The target is an IPExxxVDY family protein from Flavobacterium.

Target sequence: MCTLQILNRTNNGLLFFCQHSALYNLSFNNLTFNFDTTEFDRFRVYLNSIDSDYWEKEYENSIYEKKIPIPTLQNNFIILLNRYELEELKILVDFSHRARLLAPEEINYKMIYN

Starting nanobody, numbered sequentially along the chain: QVQLVESGGGVVQPGRSLRLSCAASGFTFEVLFMGWYRQAPGKQRELVARINIAYGIPNYADSVKGRFTISRDNSKNTMYLQMNSLKPEDTAVYYCAANEVDMEIRIKLHWGQGTQVTVSS

Folding the sequences together gives this model.
């Protein structure tokens, strides 16, 4: 059974935490990530380190419209984002000003029994 | 261009330790991972350990978990494989590998020349 804690939401994303499994669930556009705490922290730190101007210039002549590479934990898989998608994703994973704990009575308990 | 140079191989008795090093240079773009593969005679090259550069998260083959440790010295651009409790089954040529995202945003895999590790009495 999982008590869900919604941590943040954006136009194209949702971040929540399952206390039972201790996993962060990050949905962004057509992507869904399940991170443990270490993975999530490393991902958030990496996103904030990205220099969008550098990557847009380095890949300006690439055939791809989206120029900002986001590594994944798979060695043969990267995600390409544009500047606006990256900024939204950075906001989504920075939940310090959006974080609130929902009391168990505020959460729909039907989700928990799944 | 990209160069990966392994060192530290040798002949050791079972139960002993070795530390392999991989000095890396010449990358132009982002490196996604660095890692170690091995190939025993007559077998396919297999992953031993890798570390994701962006996140610093290691991954190990089941056969080496708890015995081998991958690490990286960011200041020297050098990757290490600490191999403890060595077994005859660990005998192989060990290759350093890295992948790089090139200017066309394609993943390009680079290999070192390999270093021999032999575990025998």
């Amino acid at each position: 059974m999982c008590t869900l804690q919604i941590l943040n939401r954006t136009n194209n994303g949702l971040l929540f935490f399952c206390q039972h499994s201790a996993l962060y669930n990050l949905s962004f556009n057509n992507l869904t990530f399940n991170f443990d705490t270490t993975e999530f922290d490393r991902f958030r730190v990496y996103l904030n380190s990205i220099d969008s101007d550098y990557w847009e210039k380095e890949y300006e002549n690439s055939i791809y419209e989206k120029k900002i590479p986001i590594p994944t934990l798979q060695n043969n898989f990267i995600i390409l984002l544009n500047r606006y998608e990256l900024e939204e994703l950075k906001i989504l994973v920075d939940f310090s000003h959006r974080a609130r704990l929902l009391a168990p009575e505020e959460i729909n308990y039907k989700m928990i029994y799944n | 261009q990209v160069q990966l140079v392994e060192s530290g191989g040798g002949v050791v008795q079972p139960g002993r330790s070795l530390r392999l090093s991989c000095a890396a240079s010449g990358f132009t773009f982002e490196v996604l991972f660095m890692g170690w593969y091995r190939q025993a005679p007559g077998k396919q090259r297999e992953l031993v350990a890798r570390i994701n550069i962006a996140y610093g998260i290691p991954n190990y083959a089941d056969s080496v978990k708890g015995r081998f440790t991958i690490s990286r010295d960011n200041s020297k651009n050098t990757m290490y494989l600490q191999m403890n409790s060595l077994k005859p089954e660990d005998t192989a040529v060990y290759y350093c590998a890295a992948n790089e995202v090139d200017m066309e945003i394609r993943i390009k895999l680079h290999w070192g020349q390999g270093t021999q590790v032999t575990v025998s009495s």

All structures and outcomes here are computed rather than measured, with each effect judged by comparing the predicted interfaces of two designs.

## Design 1: position 55

With the starting nanobody as the template, changing tyrosine 55 to arginine in CDR2 makes predicted binding much weaker. The tyrosine lies against the target's Arg42, Phe43, Tyr46, Pro71, Thr72 and Leu73. It hydrogen bonds to the Pro71 backbone, while its own backbone bonds to Arg42. The arginine variant cannot be placed reliably, which suggests that this largely nonpolar pocket suits a ring better than a flexible, charged chain.

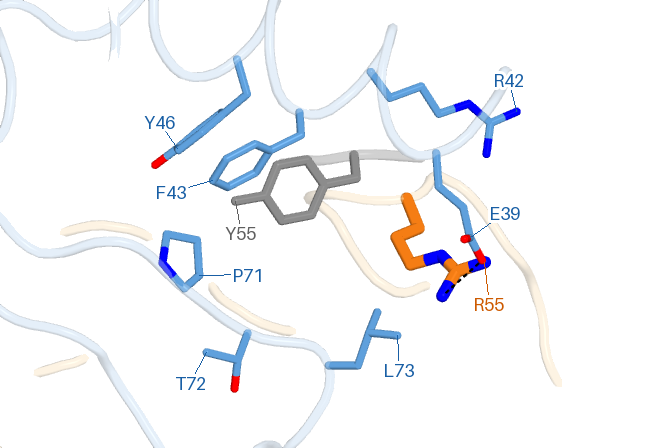
Tyrosine 55 to arginine, with the old side chain in gray, the new one in orange and target residues, including Arg42, Phe43, Tyr46 and Pro71, in blue. The close-ups each come from a single predicted structure, whose polar contacts are dashed; the text follows the consensus of the predictions, so the two can differ.

## Design 2: position 33

The replacement of phenylalanine 33 to asparagine in CDR1 greatly increases predicted affinity. Both side chains rest against target Asn75, and a small amide may be a better neighbor for that polar residue than a bulky ring. Elsewhere, binder Phe29 gains contact with target Glu58, and the backbone of binder Val101 loses its hydrogen bond to target Tyr59. This design becomes the template.

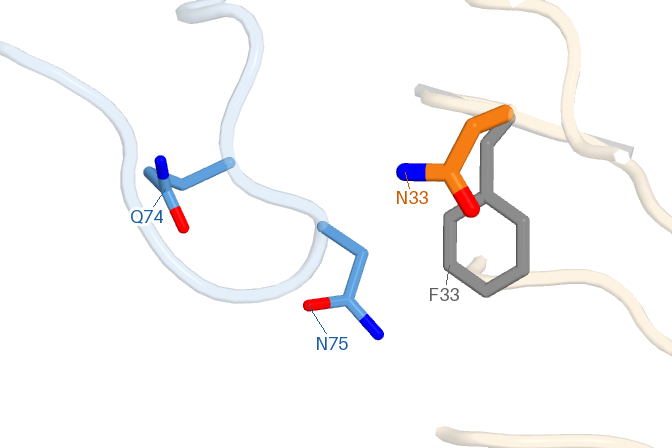
Phenylalanine 33 to asparagine, beside target Gln74 and Asn75.

## Design 3: position 54

With alanine 54 to aspartate in CDR2, the nanobody is predicted to bind far worse. The alanine's methyl group sits against the target's Tyr46 and Pro71. No dependable complex emerges with aspartate, probably because burying a larger, charged group against these rings is costly.

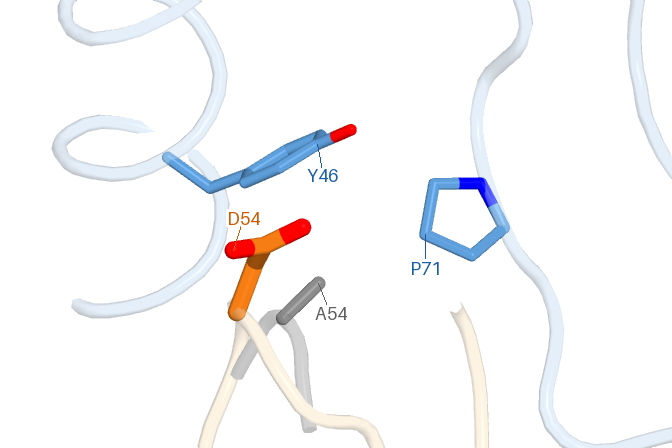
Alanine 54 to aspartate, with target Tyr46 and Pro71.

## Design 4: position 99

Changing asparagine 99 to aspartate in CDR3 weakens predicted binding. Either residue only grazes target Asn75, and the losses appear in CDR1: Phe29 leaves target Trp55 and Tyr59, and Asn33 leaves target Asn75. Since the replacement preserves shape, the added charge may be what unsettles the neighboring loop.

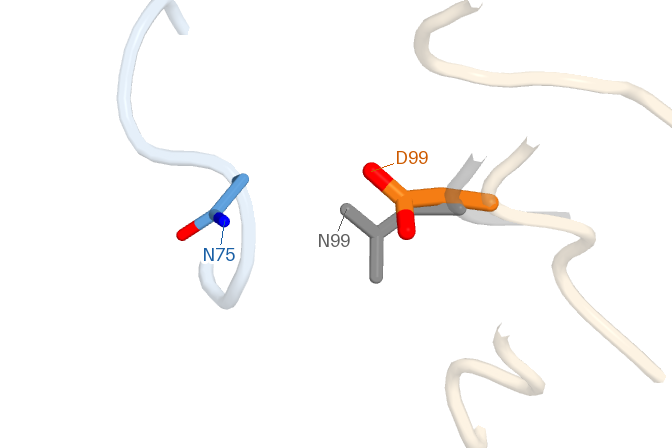
Asparagine 99 to aspartate, near target Asn75.

## Design 5: positions 29 and 32

Two CDR1 replacements, phenylalanine 29 to leucine and leucine 32 to phenylalanine, sharply decrease predicted affinity. Leu29 still meets target Trp55 and Glu58 but no longer reaches Tyr59. Phe32 keeps target Pro71 and Ile78 and adds Asn75. In CDR2, Tyr55 gains target Leu73 and Ile57 loses target Arg42. Either the lost ring at 29 or the added bulk at 32 could be responsible.

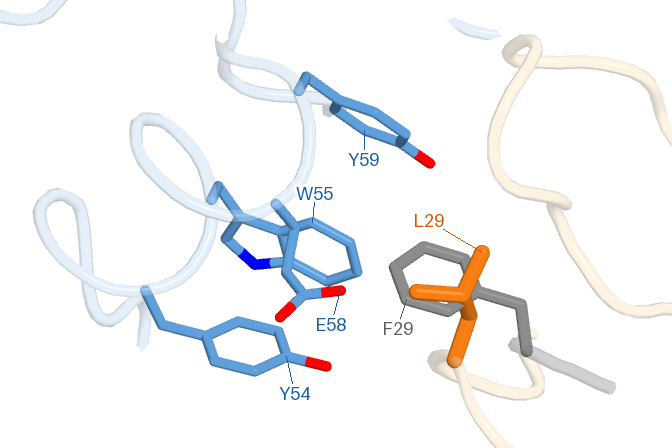
Phenylalanine 29 to leucine, with target Tyr54, Trp55, Glu58 and Tyr59.

## Design 6: positions 56 and 107

Glycine 56 to tyrosine in CDR2, combined with isoleucine 107 to tyrosine in CDR3, gives much weaker predicted binding. In the template, the Gly56 backbone hydrogen bonds to target Arg42, and Ile107 leans on target Asn76. The variant's placement is too uncertain to read contacts from. Either ring might crowd the interface, or CDR2 might need glycine's backbone freedom.

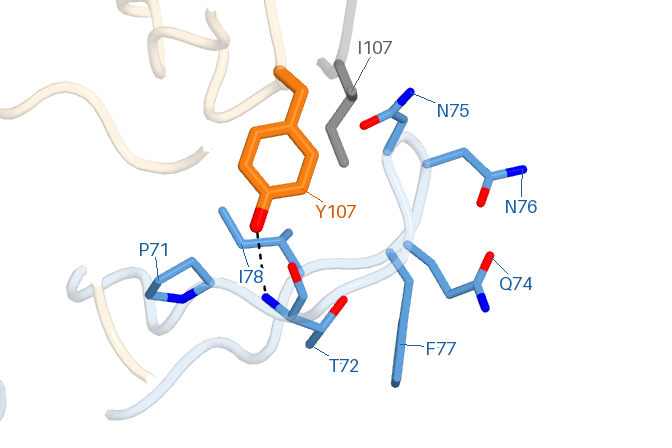
Isoleucine 107 to tyrosine, with target residues including Asn75, Asn76 and Phe77.

## Design 7: position 99

Predicted affinity decreases steeply on changing asparagine 99 to leucine. The asparagine has only marginal contact with target Asn75, yet the leucine variant finds no convincing binding position. That contact alone does not explain so large an effect, though a neutral amide may suit these polar surroundings better than a hydrocarbon.

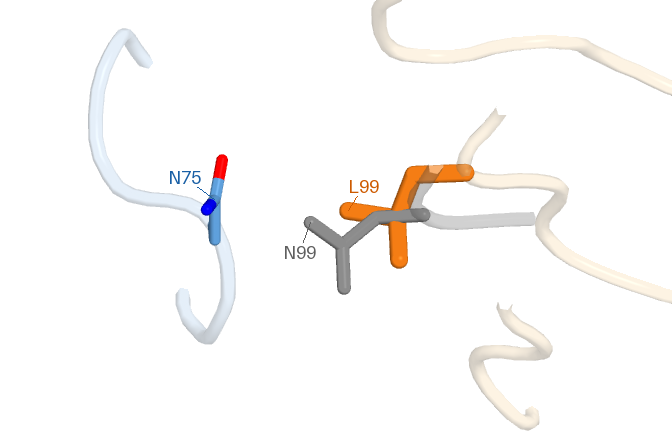
Asparagine 99 to leucine, near target Asn75.

## Design 8: position 102

A design carrying aspartate 102 to threonine in CDR3 is predicted to bind worse. The backbone of Asp102 hydrogen bonds to target Tyr59, which Thr102 hardly reaches. Binder Phe29 also loses target Trp55, and binder Asn33 loses target Asn75. Because the lost bond involves the backbone, the branched threonine may act by reshaping the loop.

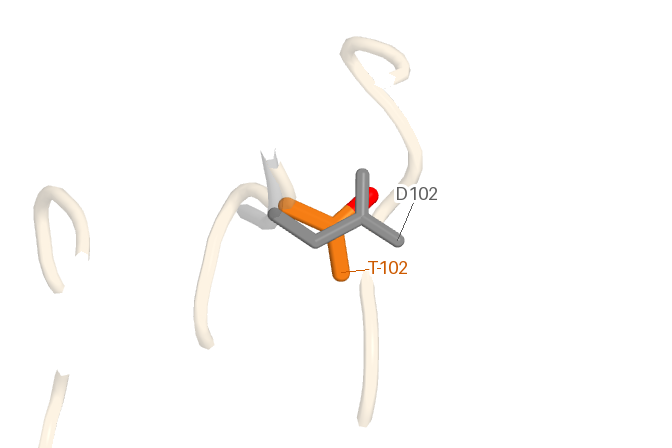
Aspartate 102 to threonine, with no target residue close enough to be drawn.

## Design 9: positions 30 and 50

Glutamate 30 to arginine in CDR1, combined with arginine 50 to tyrosine in CDR2, gives stronger predicted binding. Arg30 keeps the contact with target Trp55, adds Tyr59 and forms a salt bridge with Glu58, whose charge the old glutamate shared. Tyr50 trades the arginine's contact with target Asn75 for a hydrogen bond to the Leu73 backbone.

Binder Tyr55 also gains target Leu73, while binder Phe29 loses target Glu58 and Tyr59, and binder Asn52 loses its bond to the target Thr72 backbone. The new polar pairings plausibly outweigh these losses, though neither replacement can be credited alone. Both join Asn33 in the template.

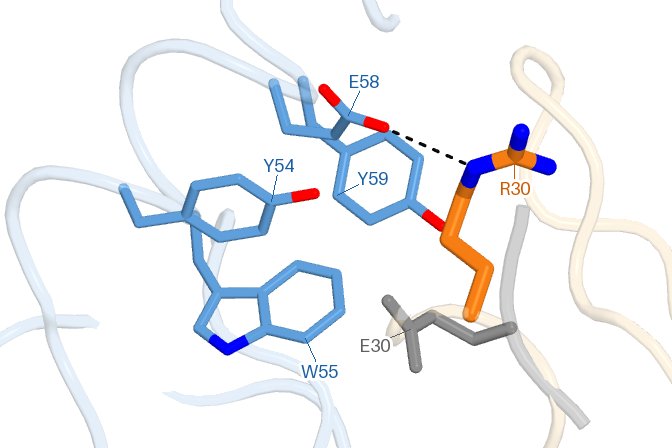
Glutamate 30 to arginine, with target Tyr54, Trp55, Glu58 and Tyr59.

## Design 10: positions 30 and 54

Pairing arginine 30 to threonine with alanine 54 to valine greatly decreases predicted affinity. The modelled complex is unreliable, so only the old contacts offer clues. Threonine cannot reproduce the salt bridge to target Glu58, and valine may be too wide for alanine's place against target Tyr46 and Pro71.

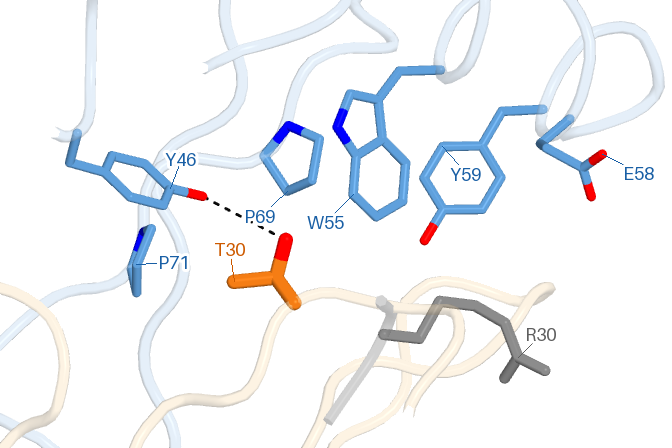
Arginine 30 to threonine, with target residues including Trp55, Glu58 and Tyr59.

## Design 11: position 50

Changing tyrosine 50 to leucine leaves predicted binding far weaker. Leucine touches target Leu73, Gln74 and Asn75, but its side chain cannot hydrogen bond to the Leu73 backbone. Binder Asn33 and Tyr37 gain hydrogen bonds to the target's Thr72 backbone and Asn75, respectively. However, binder Leu32 and Ala54 part from target Ile78 and Pro71, and binder Tyr55 loses its backbone bond to target Arg42. Tyr50 may therefore help seat the whole nanobody.

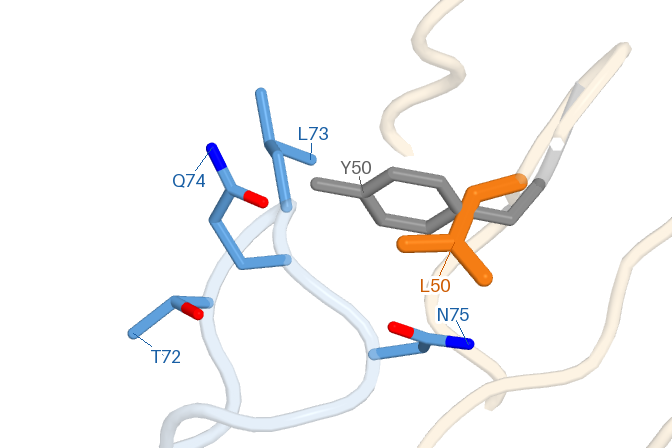
Tyrosine 50 to leucine, with the old binder laid onto the new pose beside target Thr72, Leu73, Gln74 and Asn75.

## Design 12: positions 99 and 106

With asparagine 99 to leucine and arginine 106 to leucine, both in CDR3, the nanobody is predicted to bind much worse. Leu99 makes fuller contact with target Asn75 than the asparagine does, and neither residue at 106 engages the target consistently. These contacts do not explain the loss, but it agrees with the result for Leu99 alone in design 7.

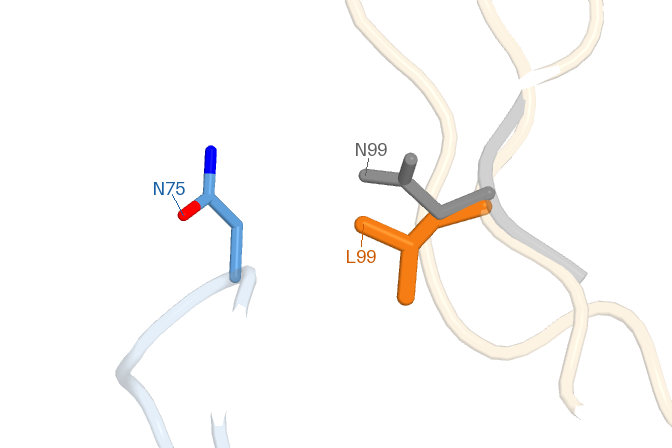
Asparagine 99 to leucine, beside target Asn75.

## Design 13: positions 33 and 50

Predicted affinity decreases when asparagine 33 to tyrosine accompanies tyrosine 50 to threonine. Tyr33 retains target Asn75, adds Gln74 and hydrogen bonds to the backbones of Thr72 and Gln74. The short Thr50 loses the bond to target Leu73 and only brushes Asn75. Binder Ile57 gains target Leu73, but binder Leu32 and Ile107 lose target Ile78 and Phe77, respectively. The new bonds apparently do not repay what is lost.

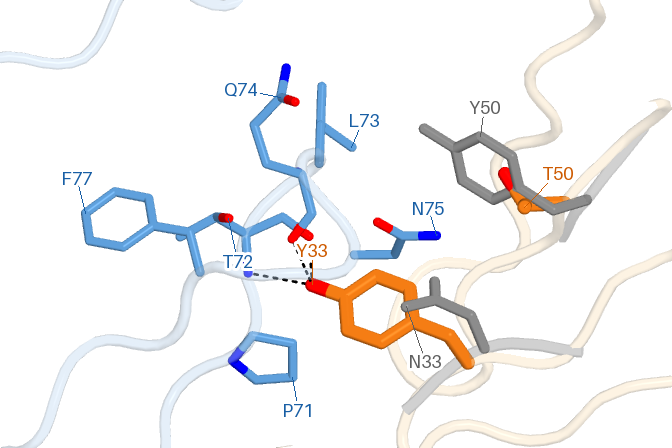
Asparagine 33 to tyrosine and tyrosine 50 to threonine, with target Pro71 through Asn75 and Phe77.

## Design 14: positions 50 and 55

Together, tyrosine 50 to valine and tyrosine 55 to phenylalanine make predicted binding much weaker. Both remove a hydroxyl from a residue that hydrogen bonds to the target backbone, at Leu73 and Pro71 respectively, and no trustworthy arrangement of the complex results. Losing those bonds is a likely cause, although the share of each replacement is unknown.

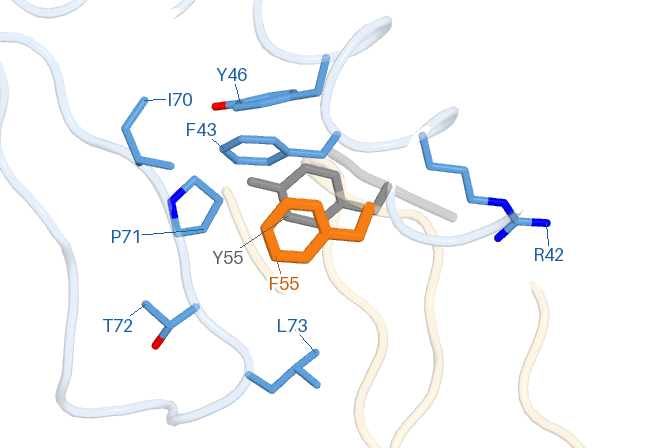
Tyrosine 55 to phenylalanine, with target residues including Arg42, Phe43, Tyr46 and Pro71.

## Design 15: positions 33 and 99

The combination of asparagine 33 to tyrosine and asparagine 99 to tyrosine is predicted to bind far worse. Both asparagines lie by target Asn75. Tyr33 reaches further, bonding to the target backbone at Thr72, Gln74 and Phe77, while Tyr99 bonds to Asn75. Yet binder Leu32, Ala54 and Ile107 lose target Ile78, Pro71 and Phe77, respectively. The large rings may make their bonds at the expense of the surrounding hydrophobic fit.

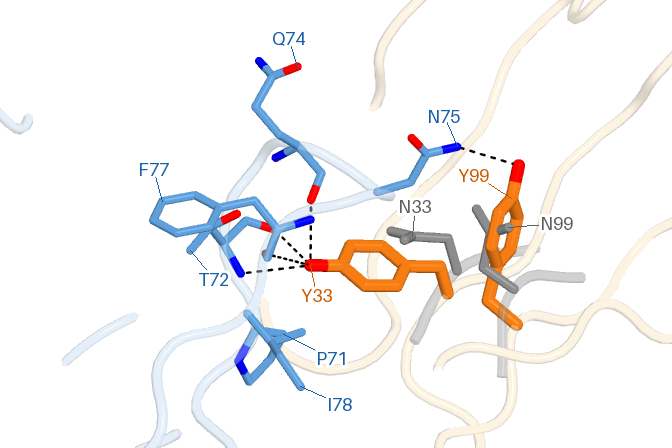
Asparagine 33 to tyrosine and asparagine 99 to tyrosine, with target residues including Thr72, Gln74, Asn75 and Phe77.

## Design 16: positions 50 and 52

Tyrosine 50 to arginine plus asparagine 52 to histidine, both in CDR2, weakens predicted binding. Arg50 hydrogen bonds to target Asn75 instead of the Leu73 backbone. His52 settles against target Leu73, which the asparagine only skims, and binder Ile107 loses target Phe77. The result fits a preference for tyrosine at 50, but the histidine may contribute too.

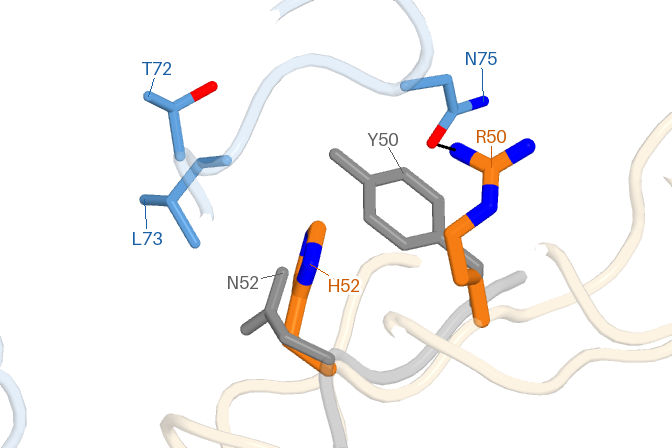
Tyrosine 50 to arginine and asparagine 52 to histidine, with target Thr72, Leu73 and Asn75.

## Design 17: positions 101 and 104

With valine 101 to leucine and glutamate 104 to aspartate, both in CDR3, predicted affinity increases. Leu101 keeps target Ile78 and extends to Pro69, whereas either acid at 104 scarcely meets target Tyr64. Binder Asn33 gains a hydrogen bond to the target Asn75 backbone, while binder Arg30 and Tyr55 lose target Tyr59 and Leu73, respectively. Fuller hydrophobic packing by leucine is a plausible cause, though it is not tested alone. Both replacements are kept.

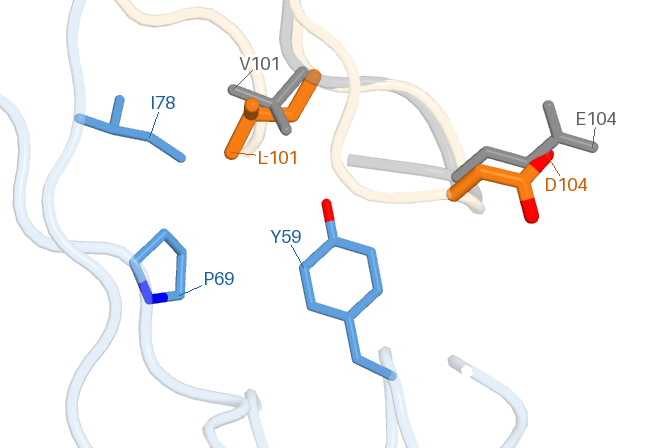
Valine 101 to leucine and glutamate 104 to aspartate, with target Tyr59, Pro69 and Ile78.

## What the predictions favor

Design 17 ranks highest in the series and is predicted to bind far better than the starting nanobody. It carries Arg30, Asn33, Tyr50, Leu101 and Asp104.

Its sequence: QVQLVESGGGVVQPGRSLRLSCAASGFTFRVLNMGWYRQAPGKQRELVAYINIAYGIPNYADSVKGRFTISRDNSKNTMYLQMNSLKPEDTAVYYCAANELDMDIRIKLHWGQGTQVTVSS

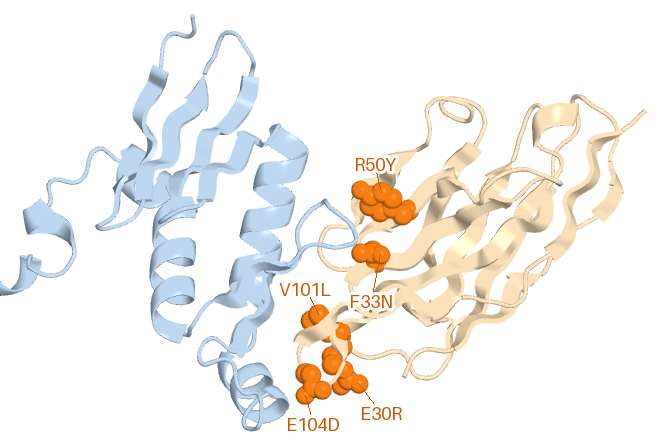
The whole complex, with the target in pale blue, the binder in pale orange and the side chains that differ from the start as orange spheres.

In CDR2, the predictions favor tyrosines at 55 and 50 that hydrogen bond to the target backbone, with Tyr55 filling the pocket formed by target Arg42, Phe43, Tyr46 and Pro71 and a small alanine beside it at 54. Facing target Asn75, they favor neutral asparagines at binder positions 33 and 99. The best design also pairs binder Arg30 with target Glu58, sets binder Phe29 against target Tyr54 and Trp55, and keeps binder Asp102, whose backbone bonds to target Tyr59. Aliphatic side chains at binder positions 32, 101, 105 and 107 cover the target's Pro69, Pro71, Phe77, Ile78 and Leu80.

The predictions disfavor aspartate at binder position 54 or 99, arginine at 55, and leucine at 50 or 99. They also disfavor combinations that put bulky rings near target Asn75, where added hydrogen bonds come with lost hydrophobic packing.